User: The target is a phage gp6-like head-tail connector protein, or possibly one domain of it.

Target sequence: MMKEEVILELLKLQLGISTSIRDKILKSKIKSSISELKNVQGLKLNPERSDHVDFVVDYAAYRYKSGDVENMPRHLQWRLHNLIMGGAQ

Starting minibinder, 66 residues: QPPPAAALEALLRAGNPSPRELYRLYEQFIYAGIGEEYFRRMIRRYLRARRRRGAGAEEEEEEEEQ

Predicted structure:
């Protein structure tokens, strides 16, 4: 349902990466981010919601740049909370 | 009302396109029957062109990692 290959292209554009050398690790970050959001954080990811796709790209970019930290940064936690509640307009 | 491919090219050339804006255009490619593969090729072509214009030496170092 989430279009990981399209998300990969969006992630590369955000990171400024034009080569394919890191595609495998970037795909791994995308898959693990999606899995965490669904299975640990409880966000029902919807590929038709562009704000969900936007968050997946931003979170995967964060994890790629900072490594696999144990805690999500506070600003991303607030965005995630608002997405889960569905009412943070 | 530009065609989706022209709109994507314009968005990319304006710089700093958000994933949200890009994904909305991806959906238009699908709805119009243009297809996901053409969308992905446009993004990759833009990234390669940006690299050739001197956008980042760091990207060349990453190529060496394989």
């Amino acid at each position: 349902m989430m279009k990981e290959e399209v998300i990969l292209e969006l992630l590369k554009l955000q990171l400024g990466i034009s080569t394919s050398i890191r595609d495998k690790i970037l795909k791994s970050k995308i898959k693990s981010s999606i899995s965490e959001l669904k299975n640990v954080q409880g966000l029902k990811l919807n590929p038709e919601r562009s704000d969900h796709v936007d968050f997946v790209v931003d979170y995967a970019a964060y994890r790629y740049k900072s490594g696999d930290v144990e805690n999500m940064p506070r600003h991303l936690q607030w965005r995630l909370h608002n997405l889960i509640m569905g009412g943070a307009q | 009302q530009p065609p989706p491919a022209a709109a994507l090219e314009a968005l990319l050339r304006a710089g700093n396109p958000s994933p949200r804006e890009l994904y909305r255009l991806y959906e238009q490619f699908i709805y119009a029957g243009i297809g996901e593969e053409y969308f992905r090729r446009m993004i990759r072509r833009y990234l390669r062109a940006r690299r050739r214009r001197g956008a980042g030496a760091e990207e060349e170092e990453e190529e060496e990692e394989q």

Where does the binder sit?

Model: All structures and binding outcomes here are computational estimates, with no measurement behind them. The site combines the target's hydrophobic helical residues V6, L10, L13, V53 and V57 with its acidic E5, E9 and D54. Binder helices 2 and 3 cover this surface, while the binder's acidic tail reaches the target loop from I17 to R22.

User: What does a trial of E62D and E63A in the binder's tail do?

Model: Predicted binding is reduced, so the start remains the incumbent, the best design so far. E62 forms a salt bridge with target R22, and E63 rests against target T19 and I21. Shorter side chains might lose that reach, but the variant's placement is too uncertain to tell.

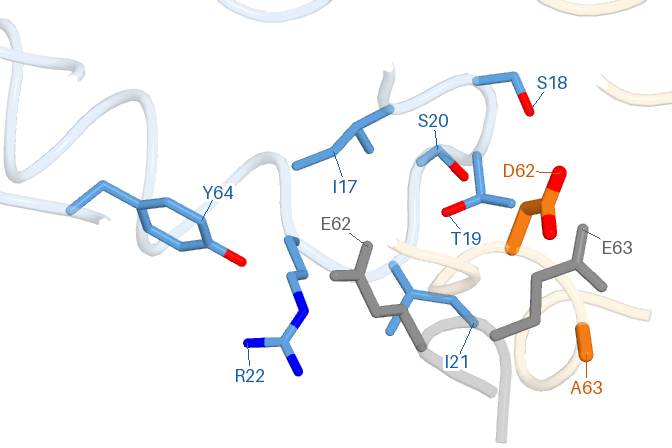
E62D and E63A laid onto the earlier pose near target T19, I21 and R22, with old side chains gray, new ones orange and target residues blue. Each close-up shows one of several predicted models, with close polar atoms joined by dashes; some don't hold up in repeat predictions, and the text doesn't count them.

User: What about E62D with R48F?

Model: Predicted binding is essentially unchanged, and the incumbent stays. Either residue at binder position 48 only grazes target S18. D62 loses the salt bridge to target R22, suggesting that this pairing matters little.

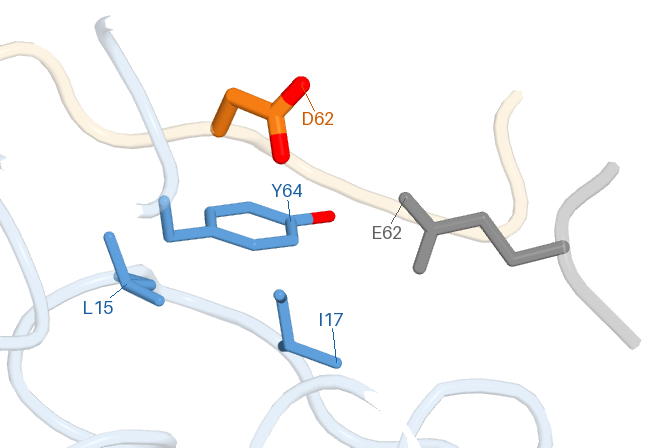
E62D, with the old binder laid onto the new pose, near target L15, I17 and Y64.

User: And R20Q with E36N?

Model: This variant is expected to be a weaker binder and is dropped. R20, in helix 2, lies against target S50 and D51 and pairs with target D54, while E36 touches target V6. Neutral glutamine cannot form that salt bridge, a possible cost, though no reliable pose emerges.

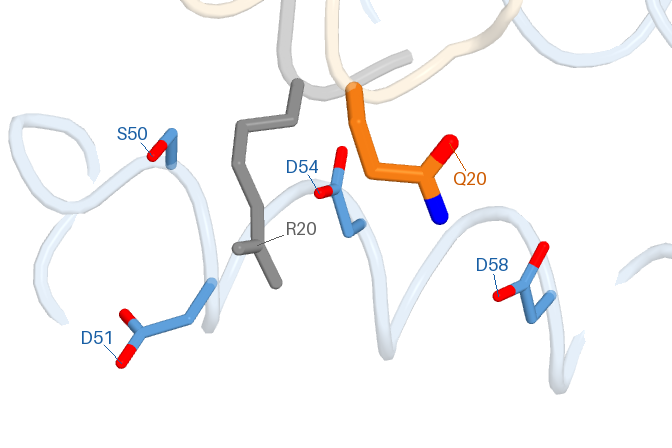
R20Q beside target S50, D51 and D54.

User: How do L22F, L47Y, E63Q and E65D fare?

Model: They are inferior by the score. In the incumbent, L22 meets target L10 and L13, and L47 meets target K12, L13, I17 and S18. Aromatic rings may crowd these spots, but the new contacts are uncertain, and both tail swaps near target I21 could contribute.

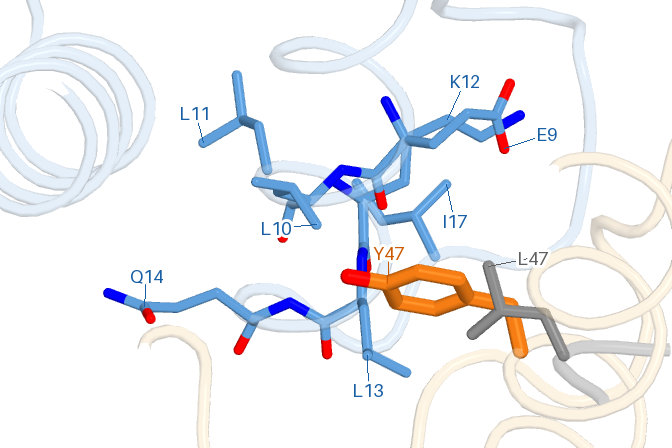
L47Y laid onto the earlier pose, near target K12, L13 and I17.

User: What happens with Y26A, E27Y, L47Q and E62L?

Model: Predicted binding is reduced. Y26 covers target V6, which alanine would struggle to reach, and E27 skims target P47 and E48. The other swaps put a polar group near target L13 and remove the charge facing target R22. Without a dependable pose, the cause stays open.

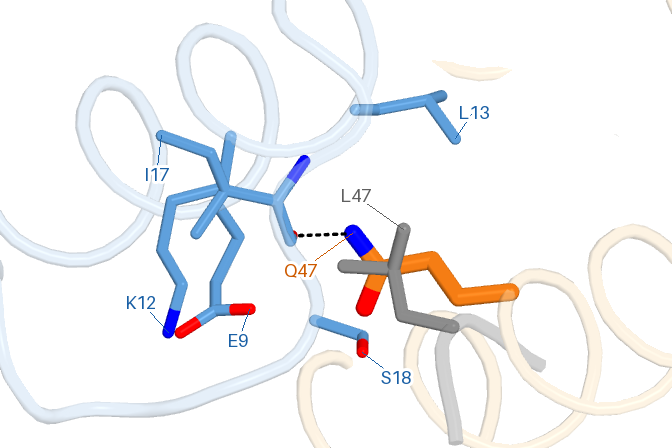
L47Q with target K12, L13, I17 and S18.

User: What about E21Q alone?

Model: It is inferior by the score, so the start is still the incumbent. E21, in helix 2, has no consistent target contact, and the variant cannot be placed reliably. The contacts do not explain this loss.

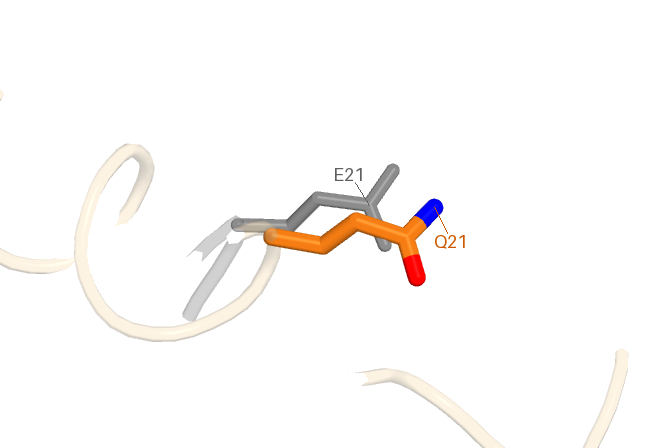
E21Q, with no target residue close enough to draw.

User: How about A5E and P19V?

Model: Predicted binding is improved, and this becomes the incumbent. Binder position 5, in helix 1, stays off the interface. In helix 2, V19 keeps proline's contacts with target D54 and V57 and adds target L10. A compact hydrophobic branch plausibly suits that patch, though the swap is not isolated. The gain comes despite binder F39 leaving target L10 and binder R20 nearing the like-charged target R79.

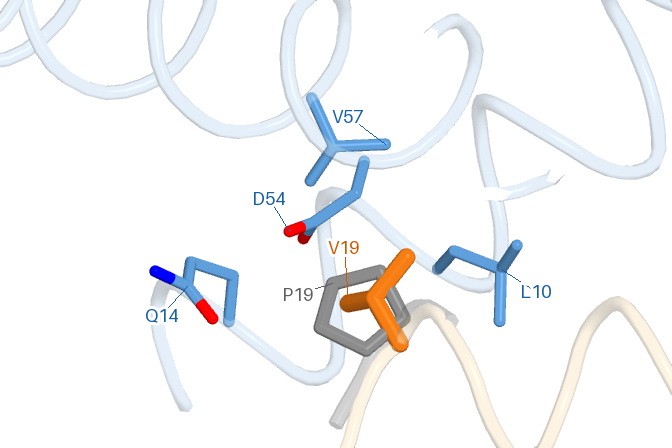
P19V among target L10, Q14, D54 and V57.

User: What does L47A do in helix 3?

Model: The design is expected to be a stronger binder, and the swap is kept. Leucine presses against target K12, L13 and S18, whereas alanine just brushes the latter two. Binder V19 also loses target L10, and binder L22 loses target L13. Lost contacts hardly explain a gain, but perhaps a small residue lets the helix settle more comfortably.

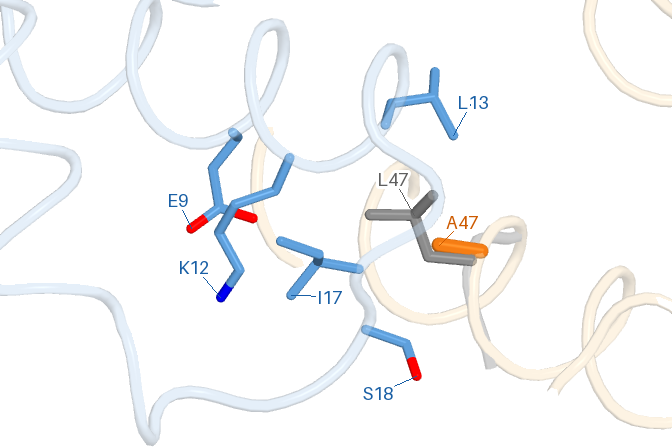
L47A facing target K12, L13 and S18.

User: And L22Y, Y23F, R44L and E64Q together?

Model: Predicted binding is sharply reduced. Y23 nestles among target V6, L10, S50 and V53 and hydrogen-bonds to the backbone of target P47, while R44 forms a salt bridge with target E9. Phenylalanine lacks the hydroxyl and leucine the charge. L22Y also adds bulk by target L10, whereas E64 has no regular partner. Several causes are plausible, and the variant has no trustworthy pose.

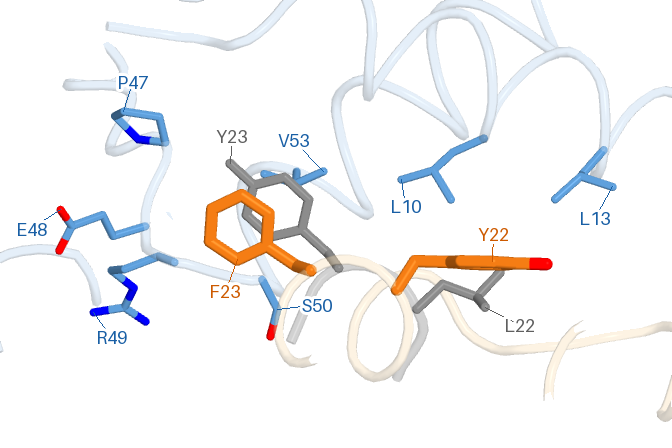
Y23F and L22Y near target L10, L13, P47 and V53.

User: What comes of A7E and G35S?

Model: The pair is superior by the score and carries forward. Neither position, in helix 1 and a loop respectively, holds a target contact before or after. Binder E63 picks up target I21, but any benefit seems indirect.

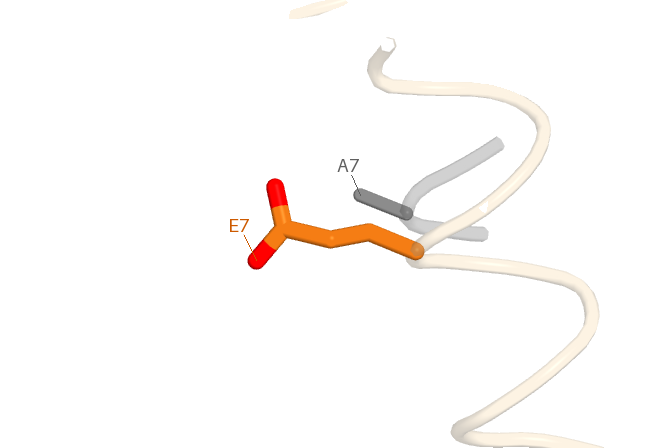
A7E, with no target residue within drawing range.

User: What if A47L restores the leucine?

Model: Predicted binding is reduced, so alanine stays. L47 regains target K12, L13 and S18, and binder L22 regains target L13, while binder E63 loses target I21. Single swaps in both directions now favor alanine, showing that more contact need not mean a better fit.

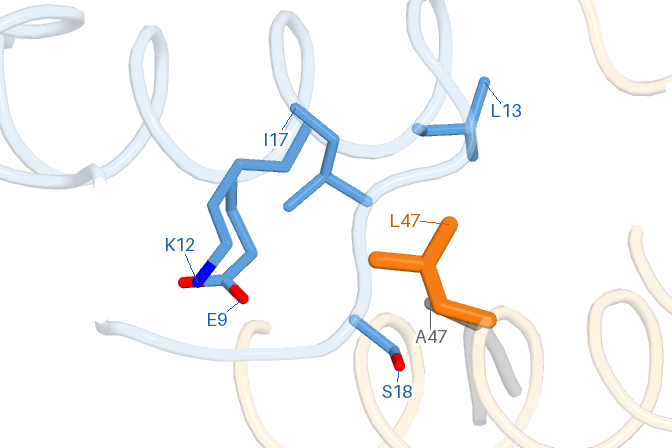
A47L facing target K12, L13 and S18.

User: How do E27L, Y31R, R40L and E58D compare?

Model: They are expected to make a stronger binder, which becomes the incumbent. In helix 3, R40 lies against target E5 and E9, whereas L40 covers target V6 and E9. L27 settles against target E48, replacing a glancing approach between two acids. D58 skims target G16 and I17, and binder position 31 stays clear. Better hydrophobic cover and less repulsion may outweigh binder F39 losing target V6 and binder E63 losing target I21, but no single swap can be credited.

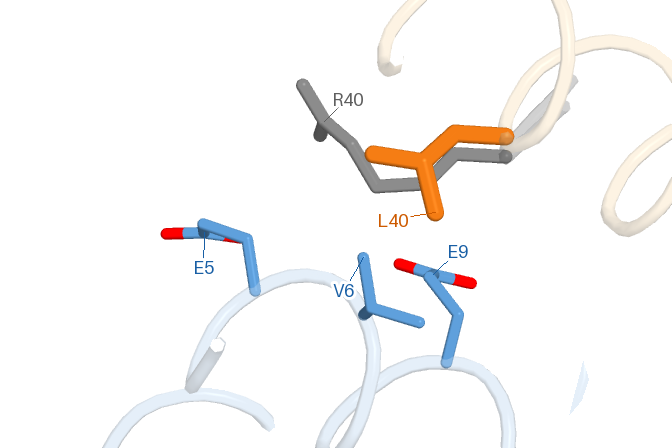
R40L beside target E5, V6 and E9.

User: What about Y23H, R44E, E59R and E64R?

Model: That set is inferior by the score. H23 keeps the hydrogen bond to target P47 and adds one to target S50, yet gives up target V6 and L10. E44 loses the salt bridge to target E9, and binder Y26 leaves target K3. Neither tail arginine finds a partner. The new polar bonding apparently cannot replace the lost packing and charge pairing.

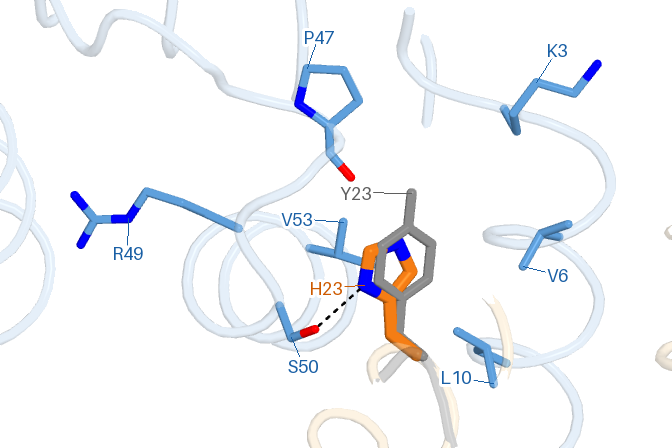
Y23H among target V6, L10, P47, S50 and V53.

User: And a trial of I43H, E59T, E60W and E64V?

Model: A much weaker binder is expected. I43, in helix 3, sits against target L13, which the more polar histidine scarcely reaches. Binder Y46 loses that same leucine, and binder R50 loses its hydrogen bond to the leucine's backbone. In the tail, W60 gains target S18, while T59 and V64 stay free. Loosening around target L13 is a likely cause.

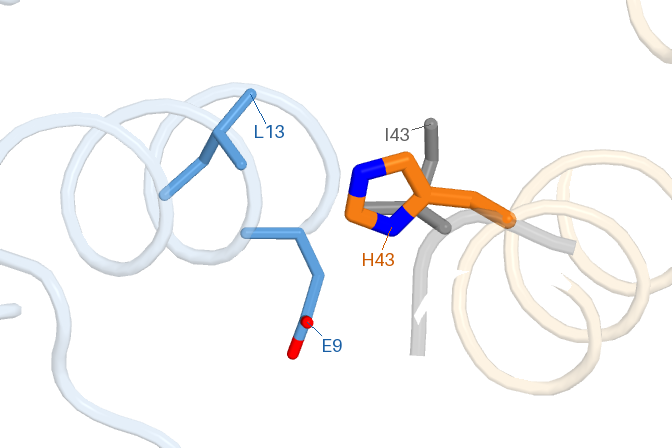
I43H near target E9 and L13.

User: What does P2S do?

Model: Predicted binding is about the same, and the swap is not kept. Neither residue in this N-terminal loop engages the target, which fits the result.

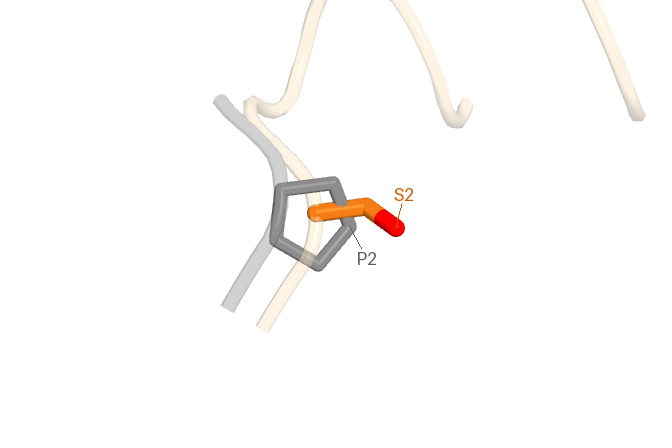
P2S, with no target residue near enough to show.

User: How about V19Y with R20L?

Model: The pair is far inferior by the score. The incumbent's V19 contacts target L10, D54 and V57. Tyrosine instead lies against target L13 and Q14 and hydrogen-bonds to their backbone, suggesting it is too large for the original spot. L20 retains target S50, D51 and D54, but losing a positive charge beside those acids may also hurt.

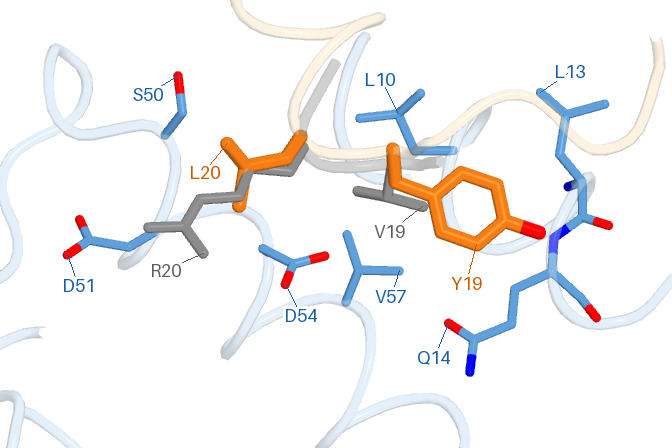
V19Y and R20L with target L13, Q14, D51, D54 and V57.

User: What happens with Y46Q and E64K?

Model: Predicted binding is reduced. Q46, in helix 3, still touches target L13, though glutamine probably covers a leucine less well than an aromatic ring does. K64 loses a faint contact with target T19 and I21, and binder I43 gains target E9. Either swap could be responsible.

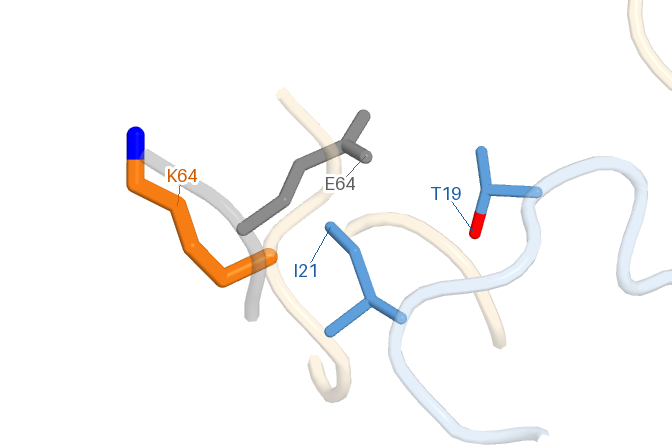
E64K near target T19 and I21.

User: And V19L with E60L?

Model: This is expected to be a weaker binder. L19 keeps target L10 and V57 but trades target D54 for Q14, while binder position 60 remains unengaged. Even a modest size increase over valine may fit poorly, though the tail swap clouds that inference.

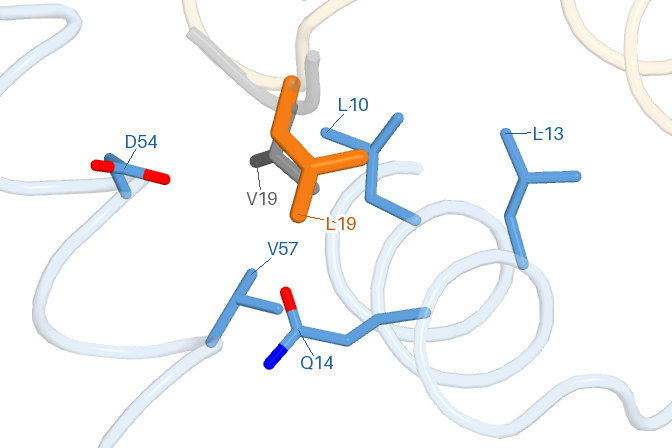
V19L among target L10, Q14, D54 and V57.

User: What about V19L, L27Y, Y46G and D58Y?

Model: Predicted binding is greatly reduced. G46 has no side chain to cover target L13, and binder R50 loses its backbone partner there. Glycine may also destabilize helix 3. L19 again loses target D54, and Y58 leaves target G16 and I17. Y27 gains a hydrogen bond to the backbone of target P47, and binder L40 and I43 gain target E5 and E9 respectively, apparently without compensating.

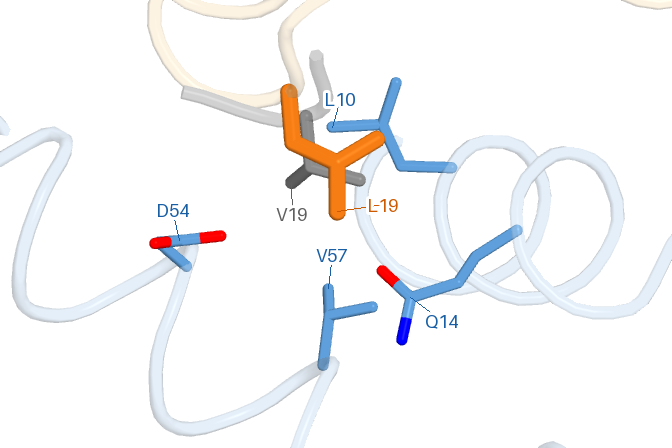
V19L beside target L10, D54 and V57.

User: Which design is best overall?

Model: The incumbent carrying A5E, A7E, P19V, E27L, Y31R, G35S, R40L, L47A and E58D is expected to be a much stronger binder than the start, and its interface is modelled with confidence.

Final sequence: QPPPEAELEALLRAGNPSVRELYRLYLQFIRAGISEEYFLRMIRRYARARRRRGAGADEEEEEEEQ

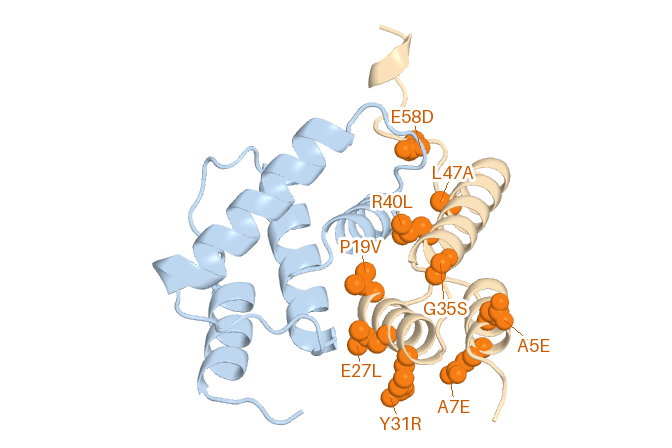
The whole final complex, with the target pale blue, the binder pale orange and side chains that differ from the start as orange spheres.

User: What does this target want from a binder?

Model: The predictions favor two helices covering target V6, L10 and L13, with positive residues beside the neighboring acids. Most preferences are inferred from combined swaps, with alanine over leucine at binder position 47 the best isolated.

On binder helix 2, they favor compact V19, aliphatic L22 and L27, aromatic Y26, and Y23, which offers both a ring for packing and a hydroxyl for the backbone of target P47. R20 suits target D51 and D54. On helix 3, they favor L40 over target V6, R44 paired with target E9, and hydrophobic I43 and Y46 around target L13, whose backbone bonds to binder R50. Tail contacts appear less dependable.

The predictions argue against extra bulk at binder positions 19, 22 and 47, against removing the positive charges at 20 and 44, and against polar or tiny replacements at 43 and 46 that weaken the cover over target L13.